# A nanobody against an antibiotic biosynthesis monooxygenase

The nanobody covered a patch where a helical stretch lies beside a β-strand on its target, an antibiotic biosynthesis monooxygenase from Alphaproteobacteria. This surface offered hydrophobic side chains, charged groups and exposed backbone. Structures and outcomes alike were computed, with each verdict resting on a predicted interface rather than an experiment.

Target sequence: MKRSTFGQINRITTAAGKRDEVFQLVLTGSDKMPGCKSYVVGKDAENEDVIWVSEVWDSPDLQAASLKLPETGAAVEEAMSMIVTFETVATTAPTIAV

Starting nanobody: QVQLAETGGGLVQPGGARTLSCAASESRGLLIYTGWYRQAPGKPRELVAEIKFNDKTKYGDSLKGRFTISRDNAANTVNLQMNNLAPEDTALYYCNAVEITNSGRQEYWGQGTQVTVSS

In silico complex, binder last:
Amino acid sequence: MKRSTFGQINRITTAAGKRDEVFQLVLTGSDKMPGCKSYVVGKDAENEDVIWVSEVWDSPDLQAASLKLPETGAAVEEAMSMIVTFETVATTAPTIAV
Amino acid sequence: QVQLAETGGGLVQPGGARTLSCAASESRGLLIYTGWYRQAPGKPRELVAEIKFNDKTKYGDSLKGRFTISRDNAANTVNLQMNNLAPEDTALYYCNAVEITNSGRQEYWGQGTQVTVSS
Repeated sequence: MKRSTFGQINRITTAAGKRDEVFQLVLTGSDKMPGCKSYVVGKDAENEDVIWVSEVWDSPDLQAASLKLPETGAAVEEAMSMIVTFETVATTAPTIAV
Repeated sequence: QVQLAETGGGLVQPGGARTLSCAASESRGLLIYTGWYRQAPGKPRELVAEIKFNDKTKYGDSLKGRFTISRDNAANTVNLQMNNLAPEDTALYYCNAVEITNSGRQEYWGQGTQVTVSS
């Protein structure tokens, strides 16, 4: 089995006072996404408006398909109204041990 | 900065069909939606169709049932299938996209592709 995967590290800046709400929304349904090997969401230790998301997927196609999942797609759509900036800081090809 | 490339325009007979494709360059932002607008001579630009990141779609009121927008993830394109074309569909068709970036929301337009429906 191939062990190379598709990884992204994303930085999200939220509207003031909205970080906790966005944090919960981006976690919604994350344990039920086919092809997702890792999905780690963290609040920035110094900037109260910043969230980091580290994702690992079997393929970019499976990541894109996650947005069509009802729970995930609805949560992300709701979060978008509170997101001020977004940046994919890195795209990686992680290797996962079996 | 995202670049949008339209293809698929040209001359078509009334009643015919055509597919337009919009390819977006890679970006480090979050692409909220991609869509198609058109502008006929002497008329304002109007929404034809848009598709959100979660594949929800919206269509212009006058275009019901004849046009379909879809995403092709393998080709990384957003496509507009146009059926039963009539002379009033003659226009310059623009790809449009909106992205959240590290600088906020940004809007992009393609150069446009001409669709001409002739008798």

Residues are numbered sequentially along each chain, not by an antibody scheme. All three binding loops (CDRs) reached the target. In CDR1, Leu30 lay against target Met80 and Phe86. In CDR2, Lys52 and Lys56 formed salt bridges with target Glu77. In CDR3, Thr101 and Asn102 made backbone hydrogen bonds with target Phe86. Each trial was compared with the parent, the best design up to that point.

## Trial 1: Phe53Arg/Asn102Tyr

With Phe53Arg/Asn102Tyr, predicted binding was far weaker, and the parent was retained. Phe53 in CDR2 had nestled against target Leu67, Val76, Glu77 and Met80, while Asn102 had bonded to the backbone of target Phe86 and rested on Glu87. The variant could not be placed reliably. A charge on that largely hydrophobic helical patch was plausibly costly, but the mutations were not separated.

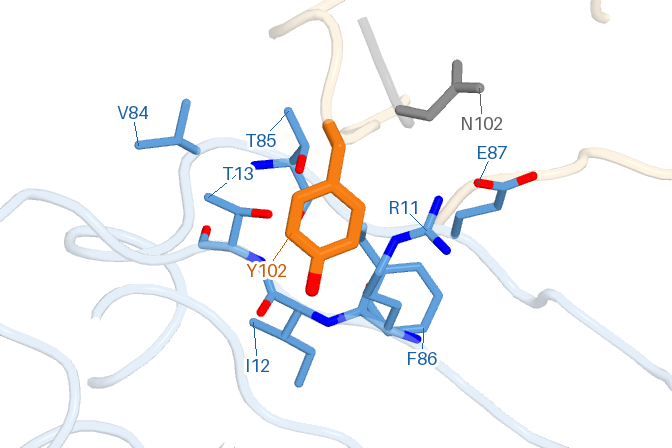
Asn102Tyr overlaid on the parent's pose near target Phe86 and Glu87, with the old side chain gray, the new one orange and target residues blue. Each close-up shows one of several predicted models, with close polar atoms joined by dashes; a bond that most other predictions lack is treated as absent in the text.

## Trial 2: Asp55Tyr

Asp55Tyr came out far behind in the prediction and was dropped. This CDR2 aspartate had lain against target Lys68 and formed a salt bridge with it. Tyrosine is bulky and uncharged, so loss of the ion pair may explain why no dependable complex emerged.

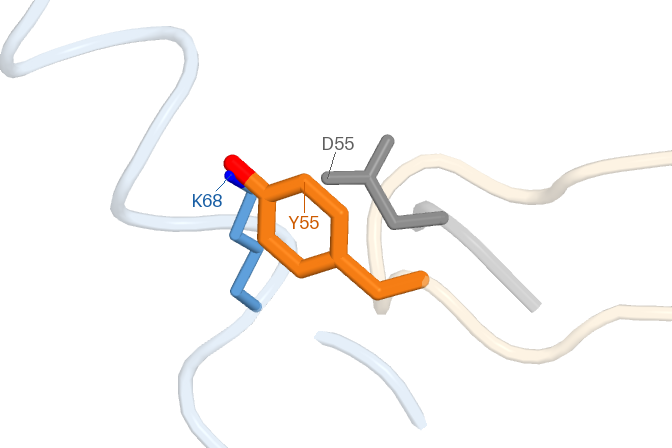
Asp55Tyr overlaid on the parent's pose beside target Lys68.

## Trial 3: Arg105Ala

Predicted affinity was much lower for Arg105Ala, which was discarded. From CDR3, the arginine had hydrogen-bonded to the backbone of target Met80 and Ile83. A methyl side chain cannot donate such bonds, and their loss probably contributed to the variant's uncertain placement.

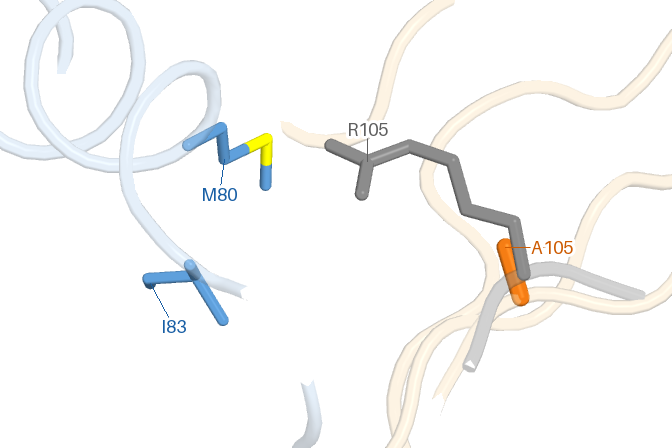
Arg105Ala overlaid on the parent's pose beside target Met80 and Ile83.

## Trial 4: Arg28Glu/Asn54Leu

Arg28Glu/Asn54Leu weakened predicted binding and was not kept. Arg28 in CDR1 had hydrogen-bonded to the backbone of target Thr88 and Val89, whereas glutamate only grazed Thr88. In CDR2, Leu54 exchanged asparagine's hydrogen bond to target Glu77 for packing against Gly73 and Glu77.

Nearby, binder Lys52 lost its salt bridge to that glutamate, although binder Lys56 gained packing on it, and binder Asp55 no longer rested against target Lys68. Lost polar contacts in either loop could have been responsible.

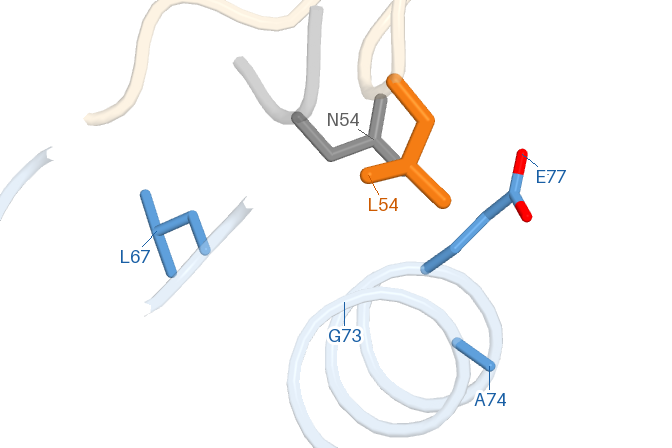
Asn54Leu with target Leu67, Gly73, Ala74 and Glu77.

## Trial 5: Ile100Asn

Ile100Asn lowered predicted affinity sharply, leaving the parent in place. This CDR3 isoleucine had sat against target Ile83, Thr85 and Phe86. The variant had no trustworthy pose, perhaps because a polar amide gains little by leaving water for such a mostly nonpolar surface.

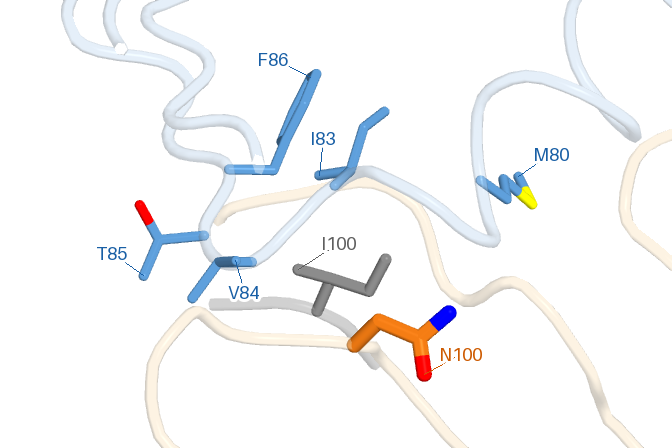
Ile100Asn overlaid on the parent's pose near target Ile83, Thr85 and Phe86.

## Trial 6: Phe53Tyr

Predicted binding was far weaker with Phe53Tyr, and it was set aside. The mutation only added a hydroxyl to the ring that had contacted target Leu67, Val76, Glu77 and Met80, yet the complex became uncertain. The site may have lacked either room or a hydrogen-bonding partner for that group.

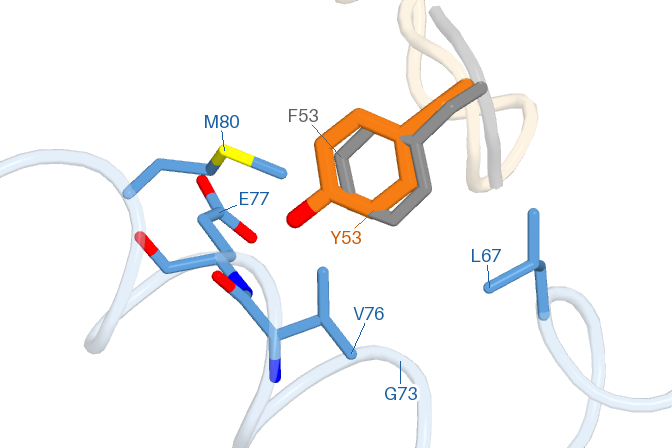
Phe53Tyr with target Leu67, Val76, Glu77 and Met80.

## Trial 7: Glu107Asp

Glu107Asp fell far behind the parent in the prediction and was not retained. This CDR3 glutamate had made no steady contact with the target, and aspartate kept its charge while shortening the side chain. The contacts did not explain why the variant lacked a reliable pose.

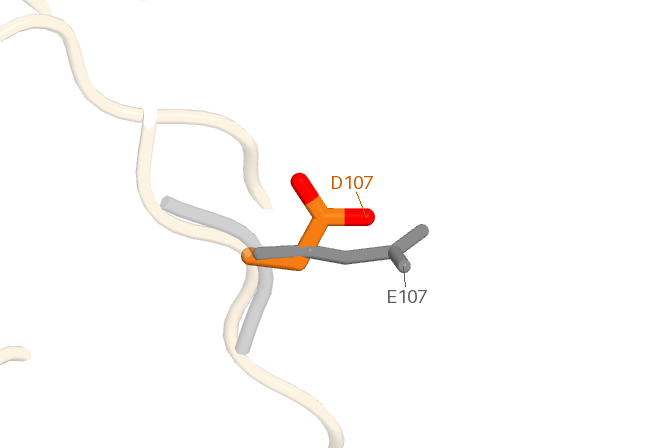
Glu107Asp, with no target residue near enough to draw.

## Trial 8: Ile32Phe

For Ile32Phe, predicted affinity was much lower, so the parent stayed. Ile32 in CDR1 had leaned on target Met80. Phenylalanine is also hydrophobic, but its larger, flat ring may have crowded the site, although the modelled complex was too uncertain to confirm this.

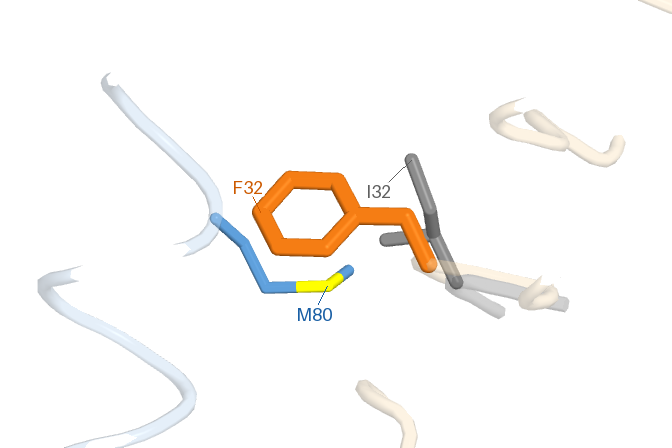
Ile32Phe beside target Met80.

## Trial 9: Gly104Ser

Gly104Ser made predicted binding far weaker and was dropped. The CDR3 glycine had only brushed target Val84 and Thr85, and the variant could not be positioned with confidence. Glycine fits tight spaces and permits unusual backbone angles, either of which might have mattered here.

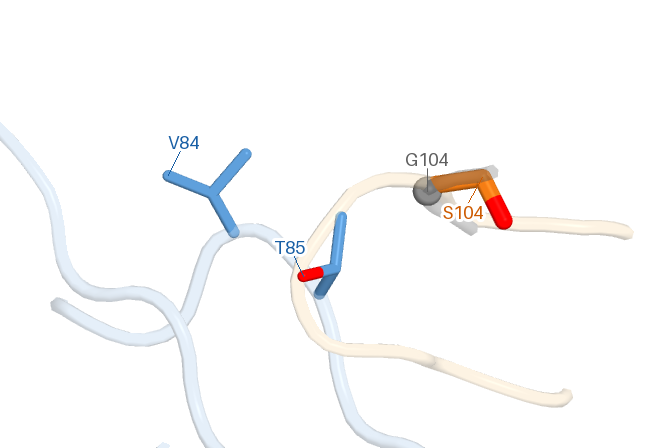
Gly104Ser overlaid on the parent's pose near target Val84 and Thr85.

## Trial 10: Ile100Leu/Asn102Arg

The prediction put Ile100Leu/Asn102Arg far behind, and neither mutation was kept. Both original residues had lain along the target strand, Ile100 against Ile83, Thr85 and Phe86, and Asn102 against Phe86 and Glu87. No convincing pose remained. Leucine's different branching, arginine's length and charge, or both could have disturbed the fit.

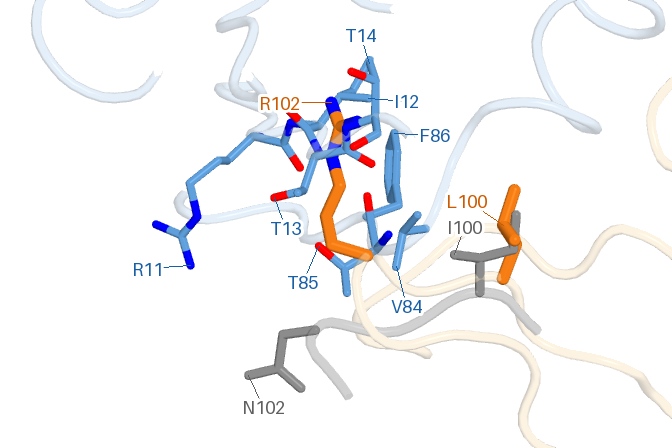
Ile100Leu/Asn102Arg overlaid on the parent's pose near target Arg11 to Thr14 and Val84 to Phe86.

## Trial 11: Phe53Arg/Gly104Phe

Phe53Arg/Gly104Phe had much lower predicted affinity and was discarded. It replaced the ring on the target's helical patch with a charged chain and added bulk where glycine had skimmed target Val84 and Thr85. Either change might account for the unresolved placement, since milder single mutations at both positions had already fared badly.

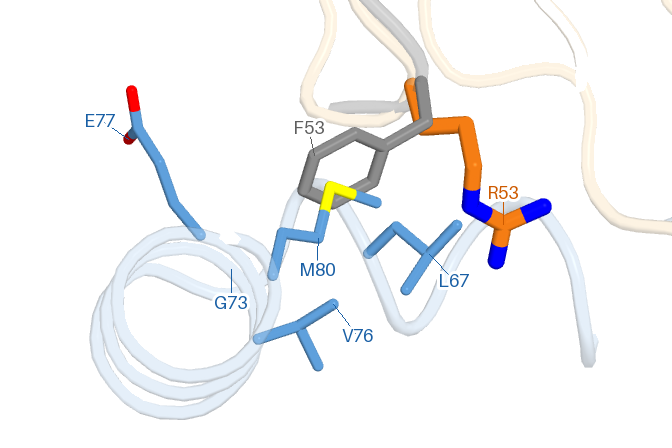
Phe53Arg overlaid on the parent's pose near target Leu67, Val76, Glu77 and Met80.

## Trial 12: Phe53Asp

With Phe53Asp, predicted binding was far weaker, and the parent stood. No reliable complex was obtained. Aspartate is too short and polar to mimic a ring against target Leu67, Val76 and Met80, and it might also have been repelled by target Glu77.

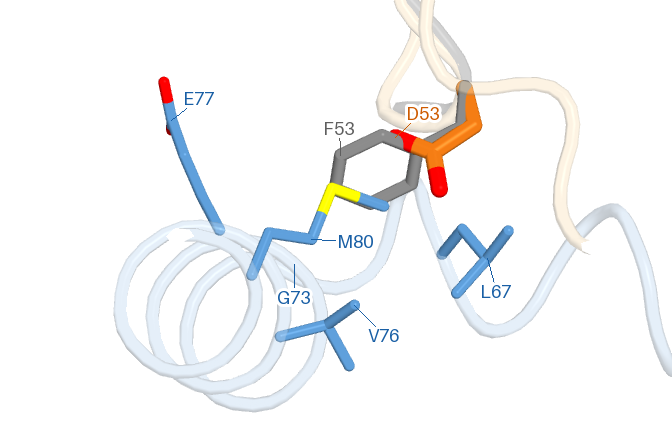
Phe53Asp overlaid on the parent's pose near target Leu67, Val76, Glu77 and Met80.

## Trial 13: Asp55Gly

Asp55Gly trailed far behind in the prediction and was not adopted. It removed the side chain that had paired with target Lys68, and the pose became doubtful. Because glycine fared badly as tyrosine had, missing charge was a likelier common cause than excess bulk.

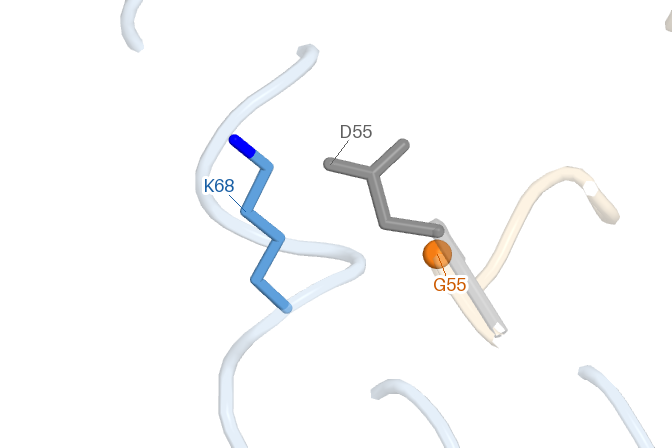
Asp55Gly overlaid on the parent's pose beside target Lys68.

## Trial 14: Arg105Lys

Predicted affinity dropped steeply with Arg105Lys, so arginine stayed. Lysine preserved the positive charge but gave no dependable pose. Bridging the backbone of target Met80 and Ile83 probably required the reach and multiple hydrogen-bond donors of arginine's guanidinium group.

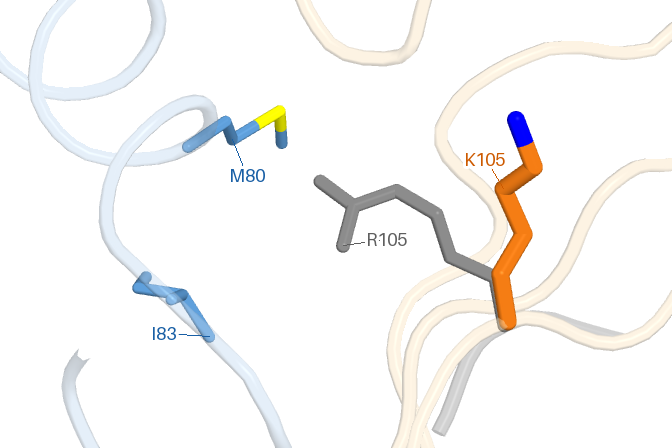
Arg105Lys overlaid on the parent's pose beside target Met80 and Ile83.

## Trial 15: Asp55Leu

Asp55Leu gave far weaker predicted binding and was set aside. Leucine branches like aspartate but cannot form a salt bridge with target Lys68, and the variant's placement was uncertain. Three neutral replacements of different sizes now pointed to the importance of the carboxylate.

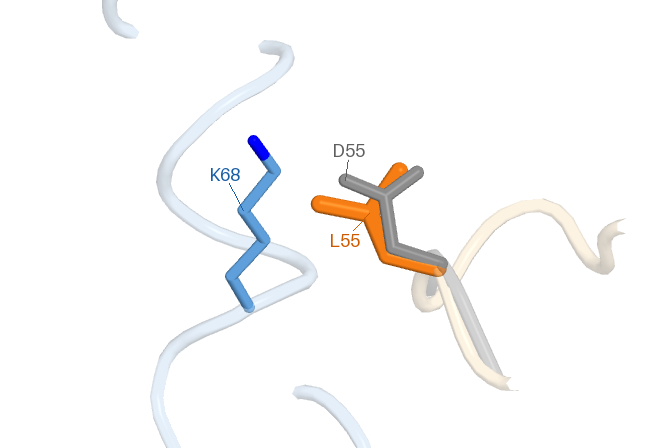
Asp55Leu overlaid on the parent's pose beside target Lys68.

## Trial 16: Arg28Lys

With Arg28Lys, predicted binding was stronger, and the variant became the parent. Lysine kept the backbone-to-backbone hydrogen bond with target Thr88, but lost arginine's packing there and its additional bonds to the backbone of target Thr88 and Val89. These contacts did not explain the gain, although they suggested that arginine's extra interactions were dispensable.

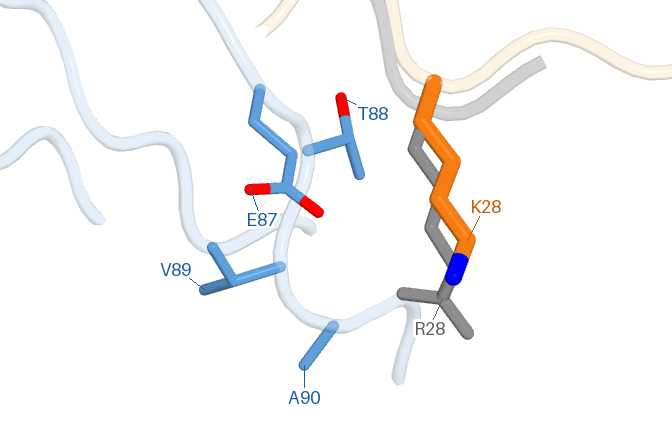
Arg28Lys with target Glu87, Thr88, Val89 and Ala90.

## Trial 17: Gly29Ile

Gly29Ile lowered predicted affinity relative to the new parent and was dropped. In CDR1, a glancing contact with target Phe86 gave way to equally light ones with Gln63 and Leu67. Binder Lys28 lost its backbone bond to target Thr88, and binder Arg71 came close to the like-charged target Lys68. The added bulk may have shifted the nanobody into a less favorable position.

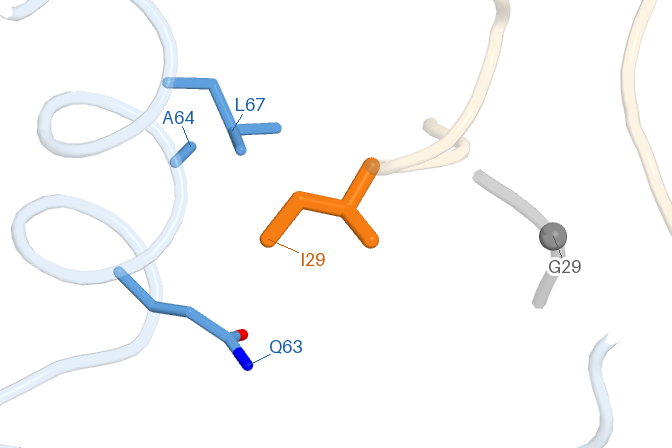
Gly29Ile near target Gln63, Ala64 and Leu67, with the parent overlaid on the variant's pose.

## Trial 18: Ser103Arg/Gln106Ala

Ser103Arg/Gln106Ala came out ahead in the prediction, and both mutations joined Lys28 in the parent. Neither CDR3 position had contacted the target steadily. Afterwards Arg103 just grazed target Thr85, while Ala106 made no lasting contact. So little change at the interface left the gain unexplained, and neither mutation could be credited alone.

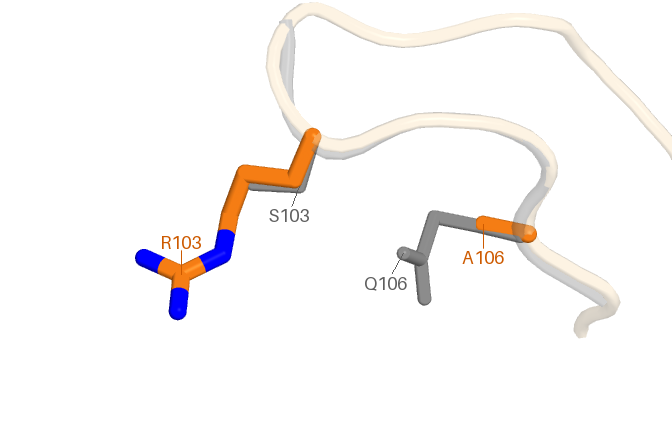
Ser103Arg/Gln106Ala, with no target residue near enough to draw.

## Trial 19: Glu99Tyr

Predicted affinity was higher with Glu99Tyr, which was carried forward. Neither side chain at this CDR3 position touched the target consistently. Exchanging a charge for an aromatic ring next to binder Ile100 might have steadied the loop, but the contacts offered no direct explanation.

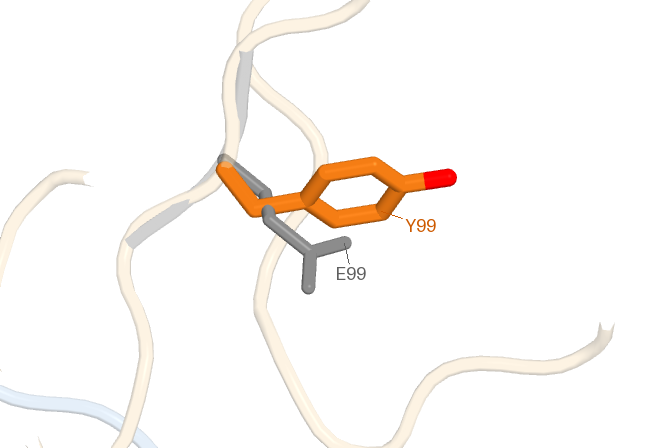
Glu99Tyr, with no target residue near enough to draw.

## The design with Arg28Lys/Glu99Tyr/Ser103Arg/Gln106Ala

The best design overall carried these four mutations. Its predicted binding was far stronger than that of the starting nanobody, and its interface was modelled with confidence.

Final nanobody: QVQLAETGGGLVQPGGARTLSCAASESKGLLIYTGWYRQAPGKPRELVAEIKFNDKTKYGDSLKGRFTISRDNAANTVNLQMNNLAPEDTALYYCNAVYITNRGRAEYWGQGTQVTVSS

Most of the original contacts survived. Binder Phe53 now also rested against target Gly73, and binder Ile100 against target Met80, though neither addition could be traced to a particular mutation.

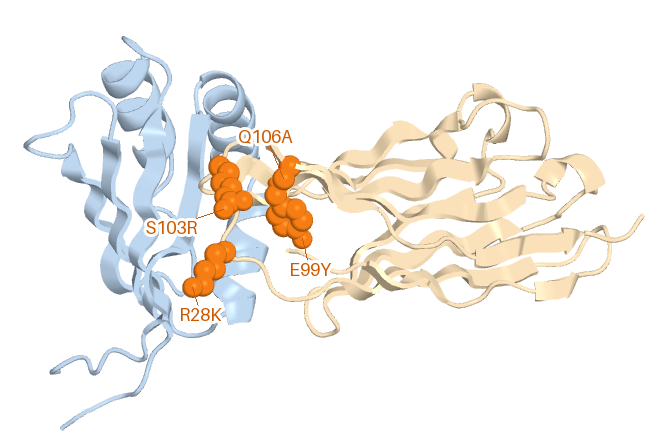
The final complex, with the target pale blue, the nanobody pale orange and the side chains of Arg28Lys/Glu99Tyr/Ser103Arg/Gln106Ala as orange spheres.

## What this target wants from a binder

The predictions favored a closely fitted hydrophobic center, with binder Leu30, Ile32, Phe53 and Ile100 gathered around target Met80 and its neighbors. Around it they favored complementary polar groups: an acidic side chain at binder position 55 for target Lys68, and binder Lys52, Asn54 and Lys56 for target Glu77. Target backbone supplied further anchors, at Phe86 for binder Thr101 and Asn102, at Thr88 for binder Lys28, and at Met80 and Ile83 for binder Arg105. Some of these roles rested on modelled contacts alone, without a mutation to isolate them.

On the binder, the predictions argued against polar groups at positions 53 and 100, an aromatic ring at 32, neutral residues at 55, and larger residues in place of Gly29 or Gly104. Even the conservative Arg105Lys and Glu107Asp were strongly disfavored. What they favored was an intact central interface, with lysine at position 28 and changes at CDR3 positions that had little direct contact: tyrosine at 99, and arginine at 103 together with alanine at 106.